User: The target is 6,7-dimethyl-8-ribityllumazine synthase from Candidatus Pelagibacter sp. HIMB1321.

Target sequence: MKKILFVVANYYKDVSKGLIQSAKKKFSKNYILEIKEVPGVFEIPVLISKHIKRYDGFLALGCVIKGQTPHFDFISQATTNAIMDLSVSSKKPIGNGVITCLNMKQARARRKKGAEAADAVISVLSY

Starting minibinder: MISEAAILVLILYRKLRQAEDQGLNLEAIARRGLKKILEQPDRDEVKKYIDEFKKKYGDDKYLKIMKRVFNELQ

The predicted pose of the binder on its target:
Amino acid sequence: MKKILFVVANYYKDVSKGLIQSAKKKFSKNYILEIKEVPGVFEIPVLISKHIKRYDGFLALGCVIKGQTPHFDFISQATTNAIMDLSVSSKKPIGNGVITCLNMKQARARRKKGAEAADAVISVLSY
Amino acid sequence: MISEAAILVLILYRKLRQAEDQGLNLEAIARRGLKKILEQPDRDEVKKYIDEFKKKYGDDKYLKIMKRVFNELQ
């Protein structure tokens, strides 16, 4: 059975819960799902790196809201680059479900992005 | 049989699709990802799998970007 680790930035708890729920719906019973929480999006890549050998795939789940996080575009780019580097070096899929939002209303509307991150992982593992 | 090159090309393809949803620079991500992929021992098969994915998924903009950047890195 394939083991998947959800690494979840839980600063916006309502949004994070929705991302988790939408992602869980995509995984069949043939997957073992585990969840670890971190305070913010910046902590996601290091936790994935720490656990890279114990899991077959990963989801990065979290939310960044413009006007609350300095250098909004920088954080999204830096996280995406770190996840790409880890994914290539380990040859393991890391689905990027870190949503970049203008406000909380948009963040709540985008909780389905957890499912899309899950689809990315599943597509690689089932290839 | 699945090669590591095919897996890496698929990983990058999925990352490009996700990056567009975030409004990020697709060419920059493709360049970074392909530079790392081409450091792997299976680099000669990377073009093969980009071309195979074009047949399987269609020649969409993400695969066009990957092919163009791959050619630039040769």

Advisor: The structures and binding effects that follow may be plausible, but all are computed, not measured.

User: Would Q40H likely compromise the binder's hold on the target?

Advisor: Yes, the predicted hold is weaker. The binder's Gln40 sits in a loop and hydrogen-bonds to target Lys91. With histidine there, the binder cannot be placed reliably, so the contacts don't reveal the cause. The starting design remains the parent.

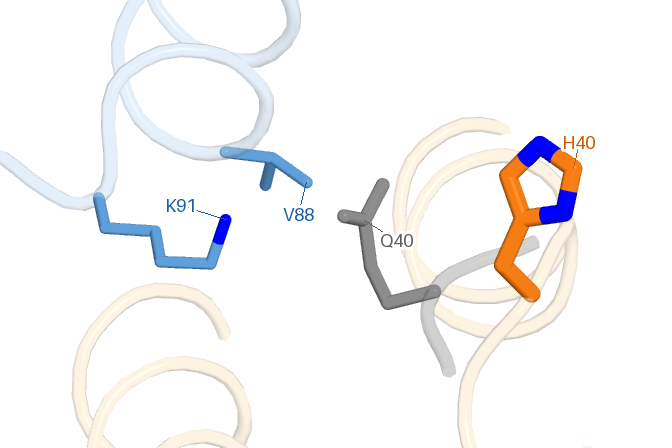
Q40H near target Val88 and Lys91, with the old side chain gray, the new one orange and target residues blue. These views use one predicted model apiece and draw its polar contacts as dashes; a bond that most other predictions lack is treated as absent in the text.

User: So if I introduce I2L+E4Y+R14M, does binding go down?

Advisor: Yes, predicted binding drops sharply. In the parent, Ile2 rests against target Tyr127, while in the first helix Glu4 forms a salt bridge with target Lys91 and Arg14 meets target Ala120. The variant has no dependable binding geometry. Losing the salt bridge may matter, but the three swaps share the result.

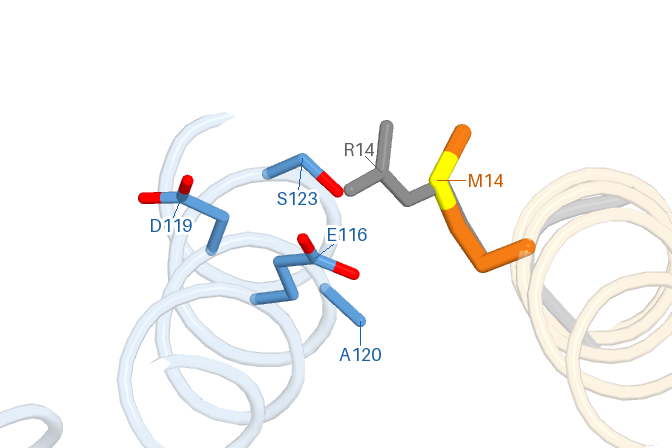
R14M, with the variant laid onto the parent's pose, near target Glu116, Asp119, Ala120 and Ser123.

User: Is binding better after K15R+I29V, or not?

Advisor: Not better; the prediction is about unchanged, so the parent stays. In the first helix, Lys15 touches target Ile83 and Met84 and hydrogen-bonds to the Ile94 backbone. Arginine gives up that bond and lies against target Thr80 and Met84. In the second helix, the shorter Val29 loses Ile29's contact with Thr80. The contacts don't explain why these losses cost so little.

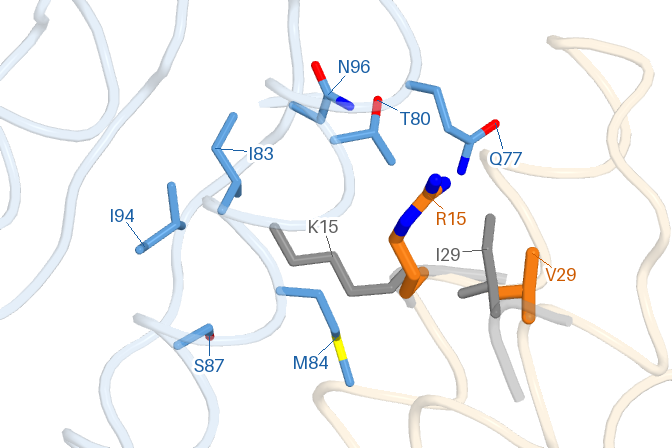
K15R+I29V with target Thr80, Ile83, Met84 and Ile94.

User: Is the D21H variant better, worse, or the same as the parent?

Advisor: About the same in the prediction, and it isn't kept. The binder's loop residue Asp21 pairs with target Lys113 but also lies near the like-charged Glu116. Histidine only grazes Lys113. Removing an attraction and a repulsion together may roughly cancel out.

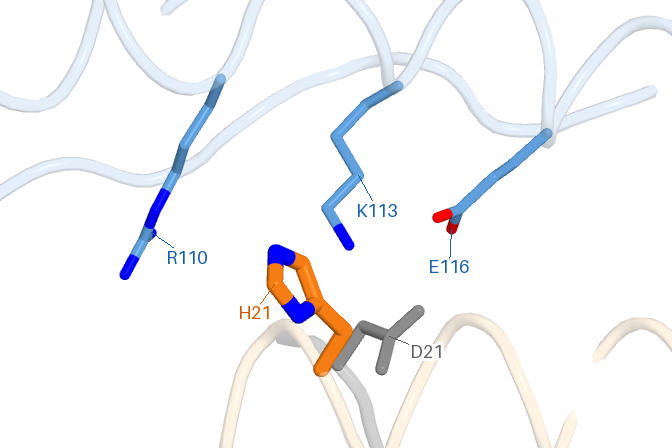
D21H with target Arg110, Lys113 and Glu116.

User: Does E4V strengthen or weaken the complex?

Advisor: It weakens the modelled complex greatly. The binder's Glu4 lies along target Lys91 and pairs with its positive charge. Valine is short and uncharged, and the variant has no trustworthy placement. Since this swap comes alone, it suggests that the salt bridge helps anchor the binder.

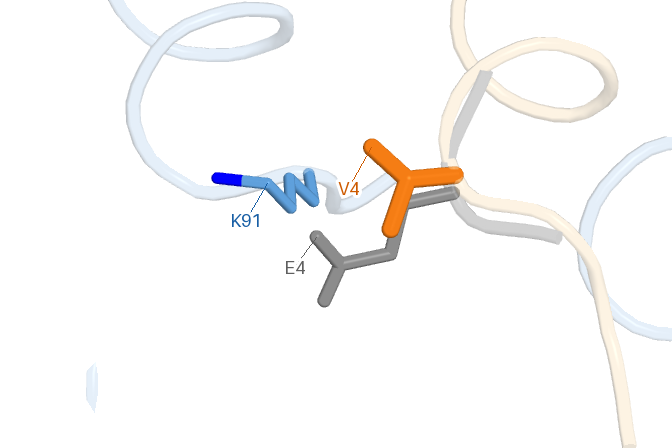
E4V beside target Lys91.

User: Would R14H make the binder better?

Advisor: Probably, yes, and by a large predicted margin. The binder's Arg14 touches only target Ala120. His14 keeps that contact, reaches target Ser123 and hydrogen-bonds to it, while binder Ile7 gains contacts with target Val124 and Tyr127. The compact polar ring seems to seat the first helix better against this target helix. Gln40's bond to target Lys91 disappears, so it appears dispensable. This variant becomes the parent.

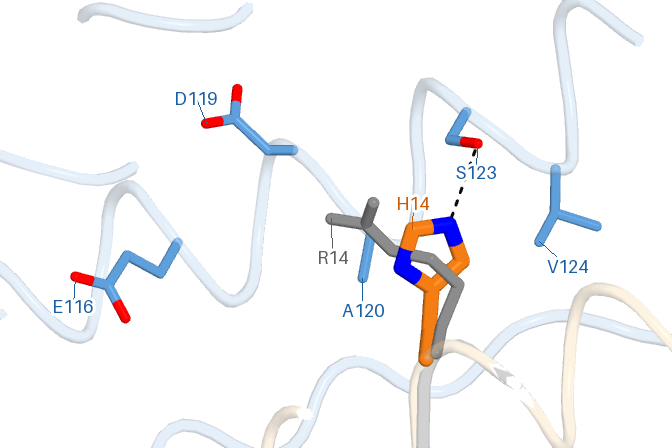
R14H with target Ala120, Ser123 and Val124.

User: Would L12F likely loosen the binder's hold?

Advisor: Yes, the predicted hold is far weaker. Leu12, in the binder's first helix, rests against target Met84, and so does phenylalanine. The contacts don't account for the drop, though a rigid aromatic ring may be too bulky here.

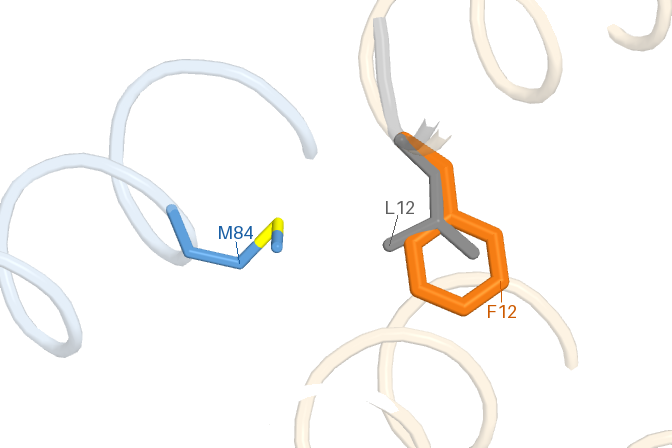
L12F beside target Met84.

User: If I introduce K61E, does binding go down?

Advisor: No, predicted binding holds about steady, and the parent stays. Position 61 is in the binder's fourth helix, and neither lysine nor glutamate makes lasting contact with the target. That is probably why reversing the charge matters so little.

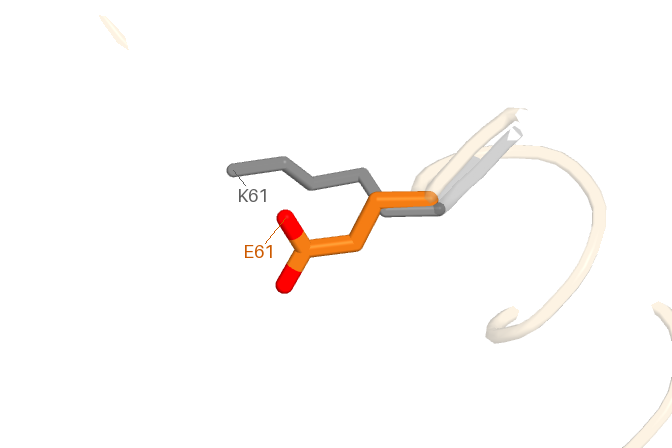
K61E, with no target residue close enough to be drawn.

User: Is binding better after L8I+R32Q, or not?

Advisor: It is predicted to be much worse. In the first helix, Leu8 touches target Val88 and Lys91, but isoleucine keeps only Lys91. In the second, Arg32 lies against target Asn81 and forms a salt bridge with Asp85. Glutamine hydrogen-bonds to Asp85 and the Asn81 backbone but has no charge. Binder Ile7 also loses target Val124 and Tyr127. Either swap, or both, could be responsible.

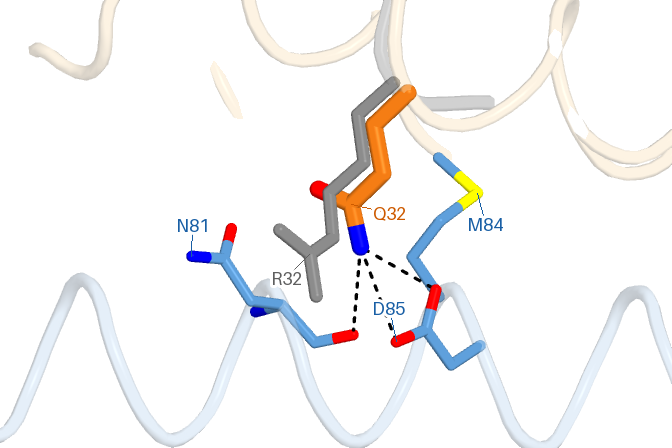
R32Q with target Asn81, Met84 and Asp85.

User: Is the A6I+N25Q variant better, worse, or the same as the parent?

Advisor: Worse, by the prediction. Position 6 in the first helix touches target Tyr127 as either alanine or isoleucine, while loop position 25 has no consistent target contact either way. Binder Ile11 gains target Ser87, but Ile7 loses Tyr127. The larger Ile6 may crowd its neighbor away, although N25Q cannot be ruled out.

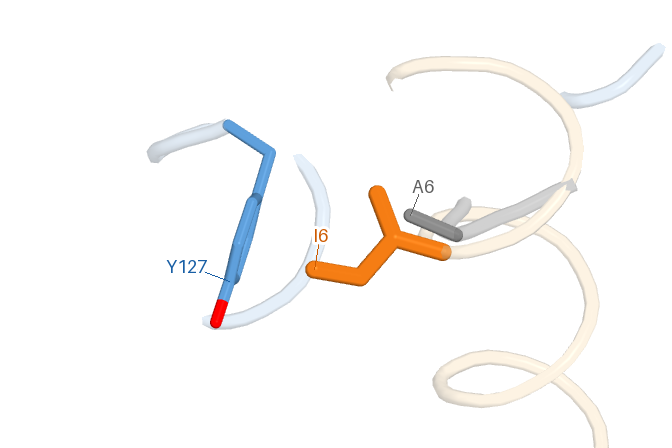
A6I beside target Tyr127.

User: Does E4D+L24D+F53L strengthen or weaken the complex?

Advisor: It weakens the modelled complex. Asp4 keeps the salt bridge to target Lys91. The binder's loop residue Leu24 covers target Ser76, Gln77 and Thr80, whereas aspartate only hydrogen-bonds to Thr80. In the third helix, Leu53 loses Phe53's contact with target Tyr127. Binder Glu20 gains target Ile99 and Thr100, but Ile7 and Ile11 lose contacts. The reduced nonpolar coverage plausibly outweighs the new hydrogen bonds.

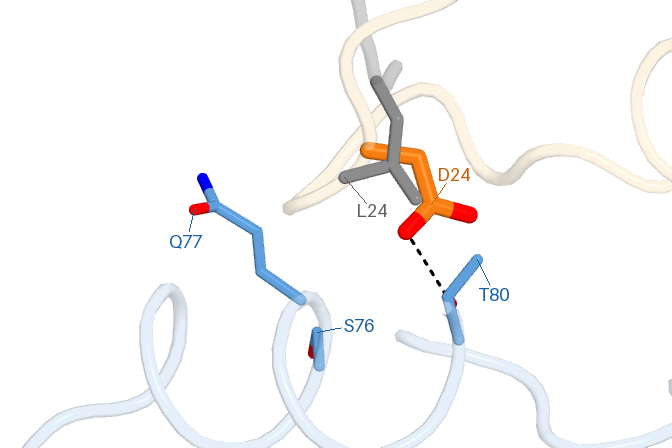
L24D with target Ser76, Gln77 and Thr80.

User: Would E4D alone make the binder better?

Advisor: Probably not; predicted binding looks about unchanged, so the parent stays. Aspartate is shorter than glutamate but still touches target Lys91 and forms the salt bridge. Charge seems to matter more than length here, which points to L24D, F53L or both for the previous loss.

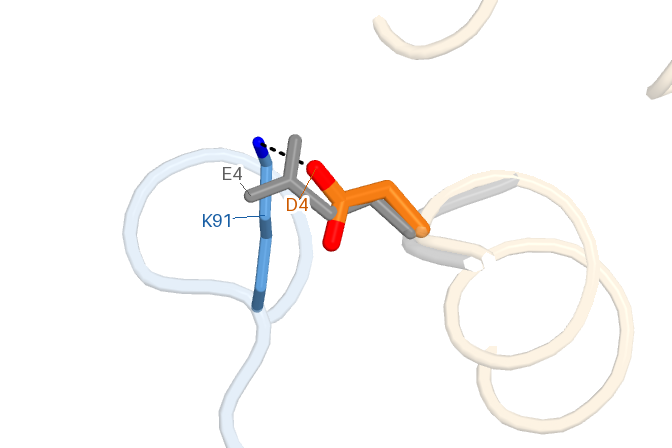
E4D beside target Lys91.

User: Would I11F likely compromise the hold on the target?

Advisor: Yes, severely, according to the prediction. Ile11, in the first helix, touches target Lys91 and Val124 in this parent. Phenylalanine adds target Met84, Ser87, Lys92 and Pro93. Yet binder Ile7 loses its contact with Tyr127, His14 its packing against Ser123, and Leu24 its contact with Thr80. The ring may wedge the helix out of position, so touching more residues need not mean a better fit.

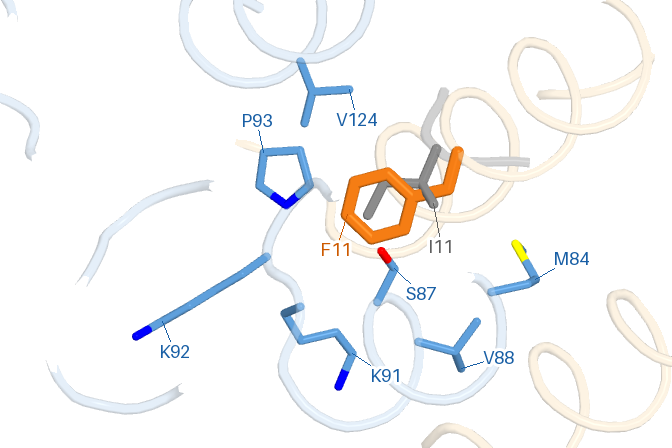
I11F among target Met84, Ser87, Lys91, Lys92, Pro93 and Val124.

User: So if I introduce E4D+I29L+K36L, does binding go down?

Advisor: No, predicted binding goes up, and this becomes the parent. Asp4 preserves its salt bridge. In the second helix, Ile29 only brushes the target, whereas Leu29 settles against target Thr80 and Met84. Leu36 touches target Asp85 and Val88 as Lys36 does, but with a wholly nonpolar side chain. Binder Ile11 also gains target Lys92 and Pro93. Since E4D alone changes little, one or both leucines probably help by improving the packing.

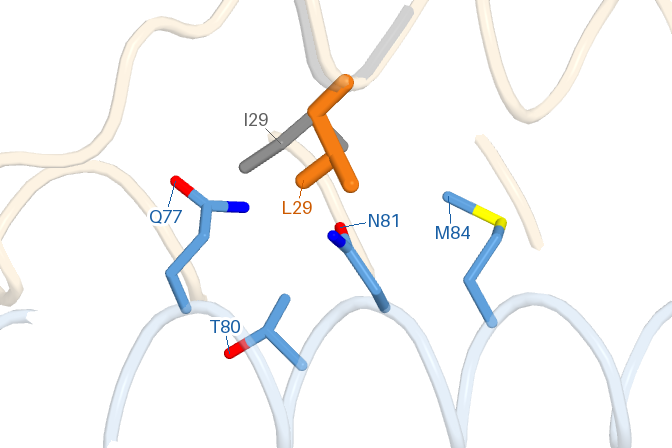
I29L with target Gln77, Thr80, Asn81 and Met84.

User: Is binding better after D4L, or not?

Advisor: No, the prediction is far worse. Leucine still touches target Lys91 but cannot form Asp4's salt bridge. Binder Ile2 also loses target Tyr127, and Ile11 loses Lys92. Together with the valine and tyrosine variants, this suggests that position 4 needs a negative charge.

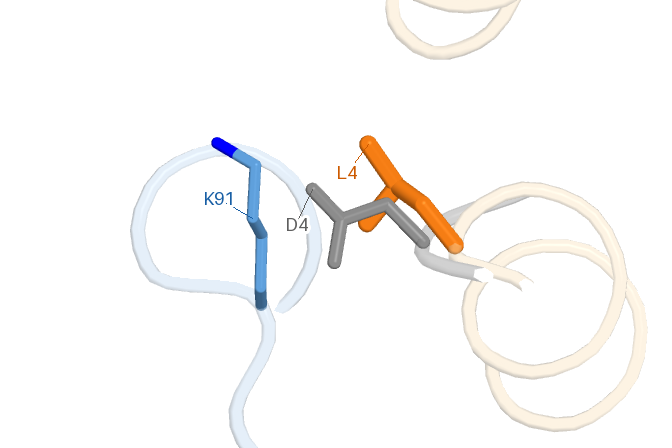
D4L beside target Lys91.

User: Is the I2M+R32L variant better, worse, or the same as the parent?

Advisor: Much worse, as predicted binding goes. Met2 touches target Tyr127 just as Ile2 does. Leu32 stays against target Asn81 but gives up Arg32's salt bridge to Asp85. Binder Leu36 loses Asp85 too, and Ile7 loses Tyr127. Both variants that remove Arg32 fare badly, which hints that its charge matters, though each carries a second swap.

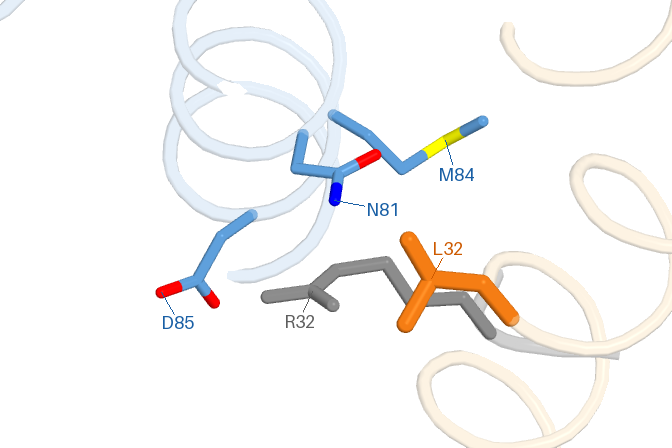
R32L with target Asn81, Met84 and Asp85.

User: Does L12I+Q40M strengthen or weaken the complex?

Advisor: It strengthens the modelled complex and becomes the parent. Ile12 keeps Leu12's contact with target Met84. Gln40 hardly reaches target Val88 and Lys91, while Met40 lies against Lys91, perhaps favoring its hydrocarbon stem. Binder Asp42 gains a salt bridge to Lys91, and Lys15 and Ile11 both reach target Ser87, though Ile11 loses Pro93 and Ile37 loses Val88. Neither swap can be credited alone.

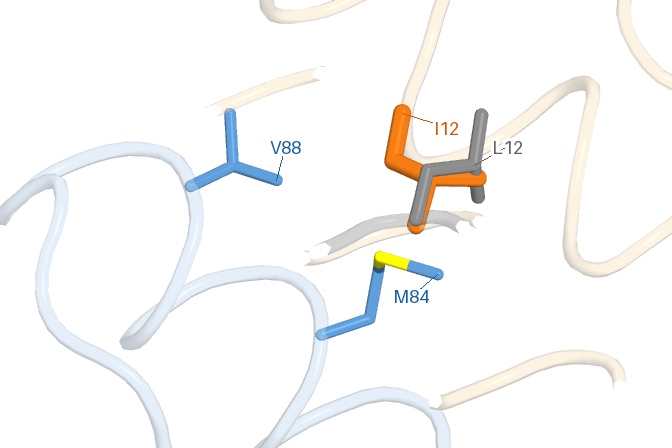
L12I with target Met84 and Val88.

User: Would I12Y+F53L make the binder better?

Advisor: Probably not; predicted binding looks far worse. In the parent, Ile12 touches target Met84 and Phe53 touches target Tyr127, but the variant's position on the target is uncertain. An aromatic ring at 12 and leucine at 53 each appear in an earlier weaker variant, so both may contribute.

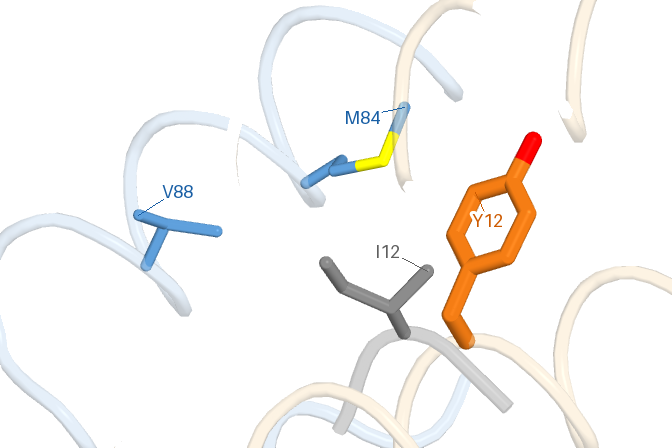
I12Y near target Met84 and Val88.

User: Which design is best overall, and what does this target want from a binder?

Advisor: The best carries E4D+L12I+R14H+I29L+K36L+Q40M. It is predicted to bind far better than the starting design, with a confidently modelled interface.

Final sequence: MISDAAILVLIIYHKLRQAEDQGLNLEALARRGLKLILEMPDRDEVKKYIDEFKKKYGDDKYLKIMKRVFNELQ

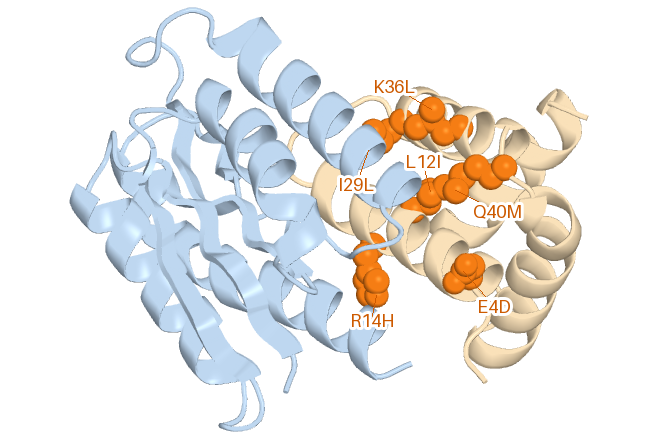
The whole final complex, with the target pale blue, the binder pale orange and side chains that differ from the start as orange spheres.

The predictions favor an acid at binder position 4, either glutamate or aspartate, facing target Lys91, which Met40 and Asp42 also meet. They favor histidine at 14, bonded to target Ser123, the clearest gain from a single swap. Less certainly, they favor keeping Arg32 opposite target Asp85.

Around these polar contacts, they favor medium-sized aliphatic side chains: binder Leu8 and Leu36 at target Val88, Ile11 between Lys91 and Val124, Ile12 and Leu29 at Met84, and Leu24 at Thr80. Binder Ala6, Ile7 and Phe53 gather around target Tyr127. Much of this rests on combined swaps. Binder Gln18 and Gln22 hydrogen-bond to the target's backbone but are never varied, while positions 21 and 61, and the pair 15 and 29, tolerate some change.

The predictions argue against an uncharged residue at binder position 4, aromatic rings at 11 or 12, and histidine at 40. More tentatively, they discourage removing the charge at 32, enlarging Ala6, or giving up the nonpolar contacts of Leu24 and Phe53.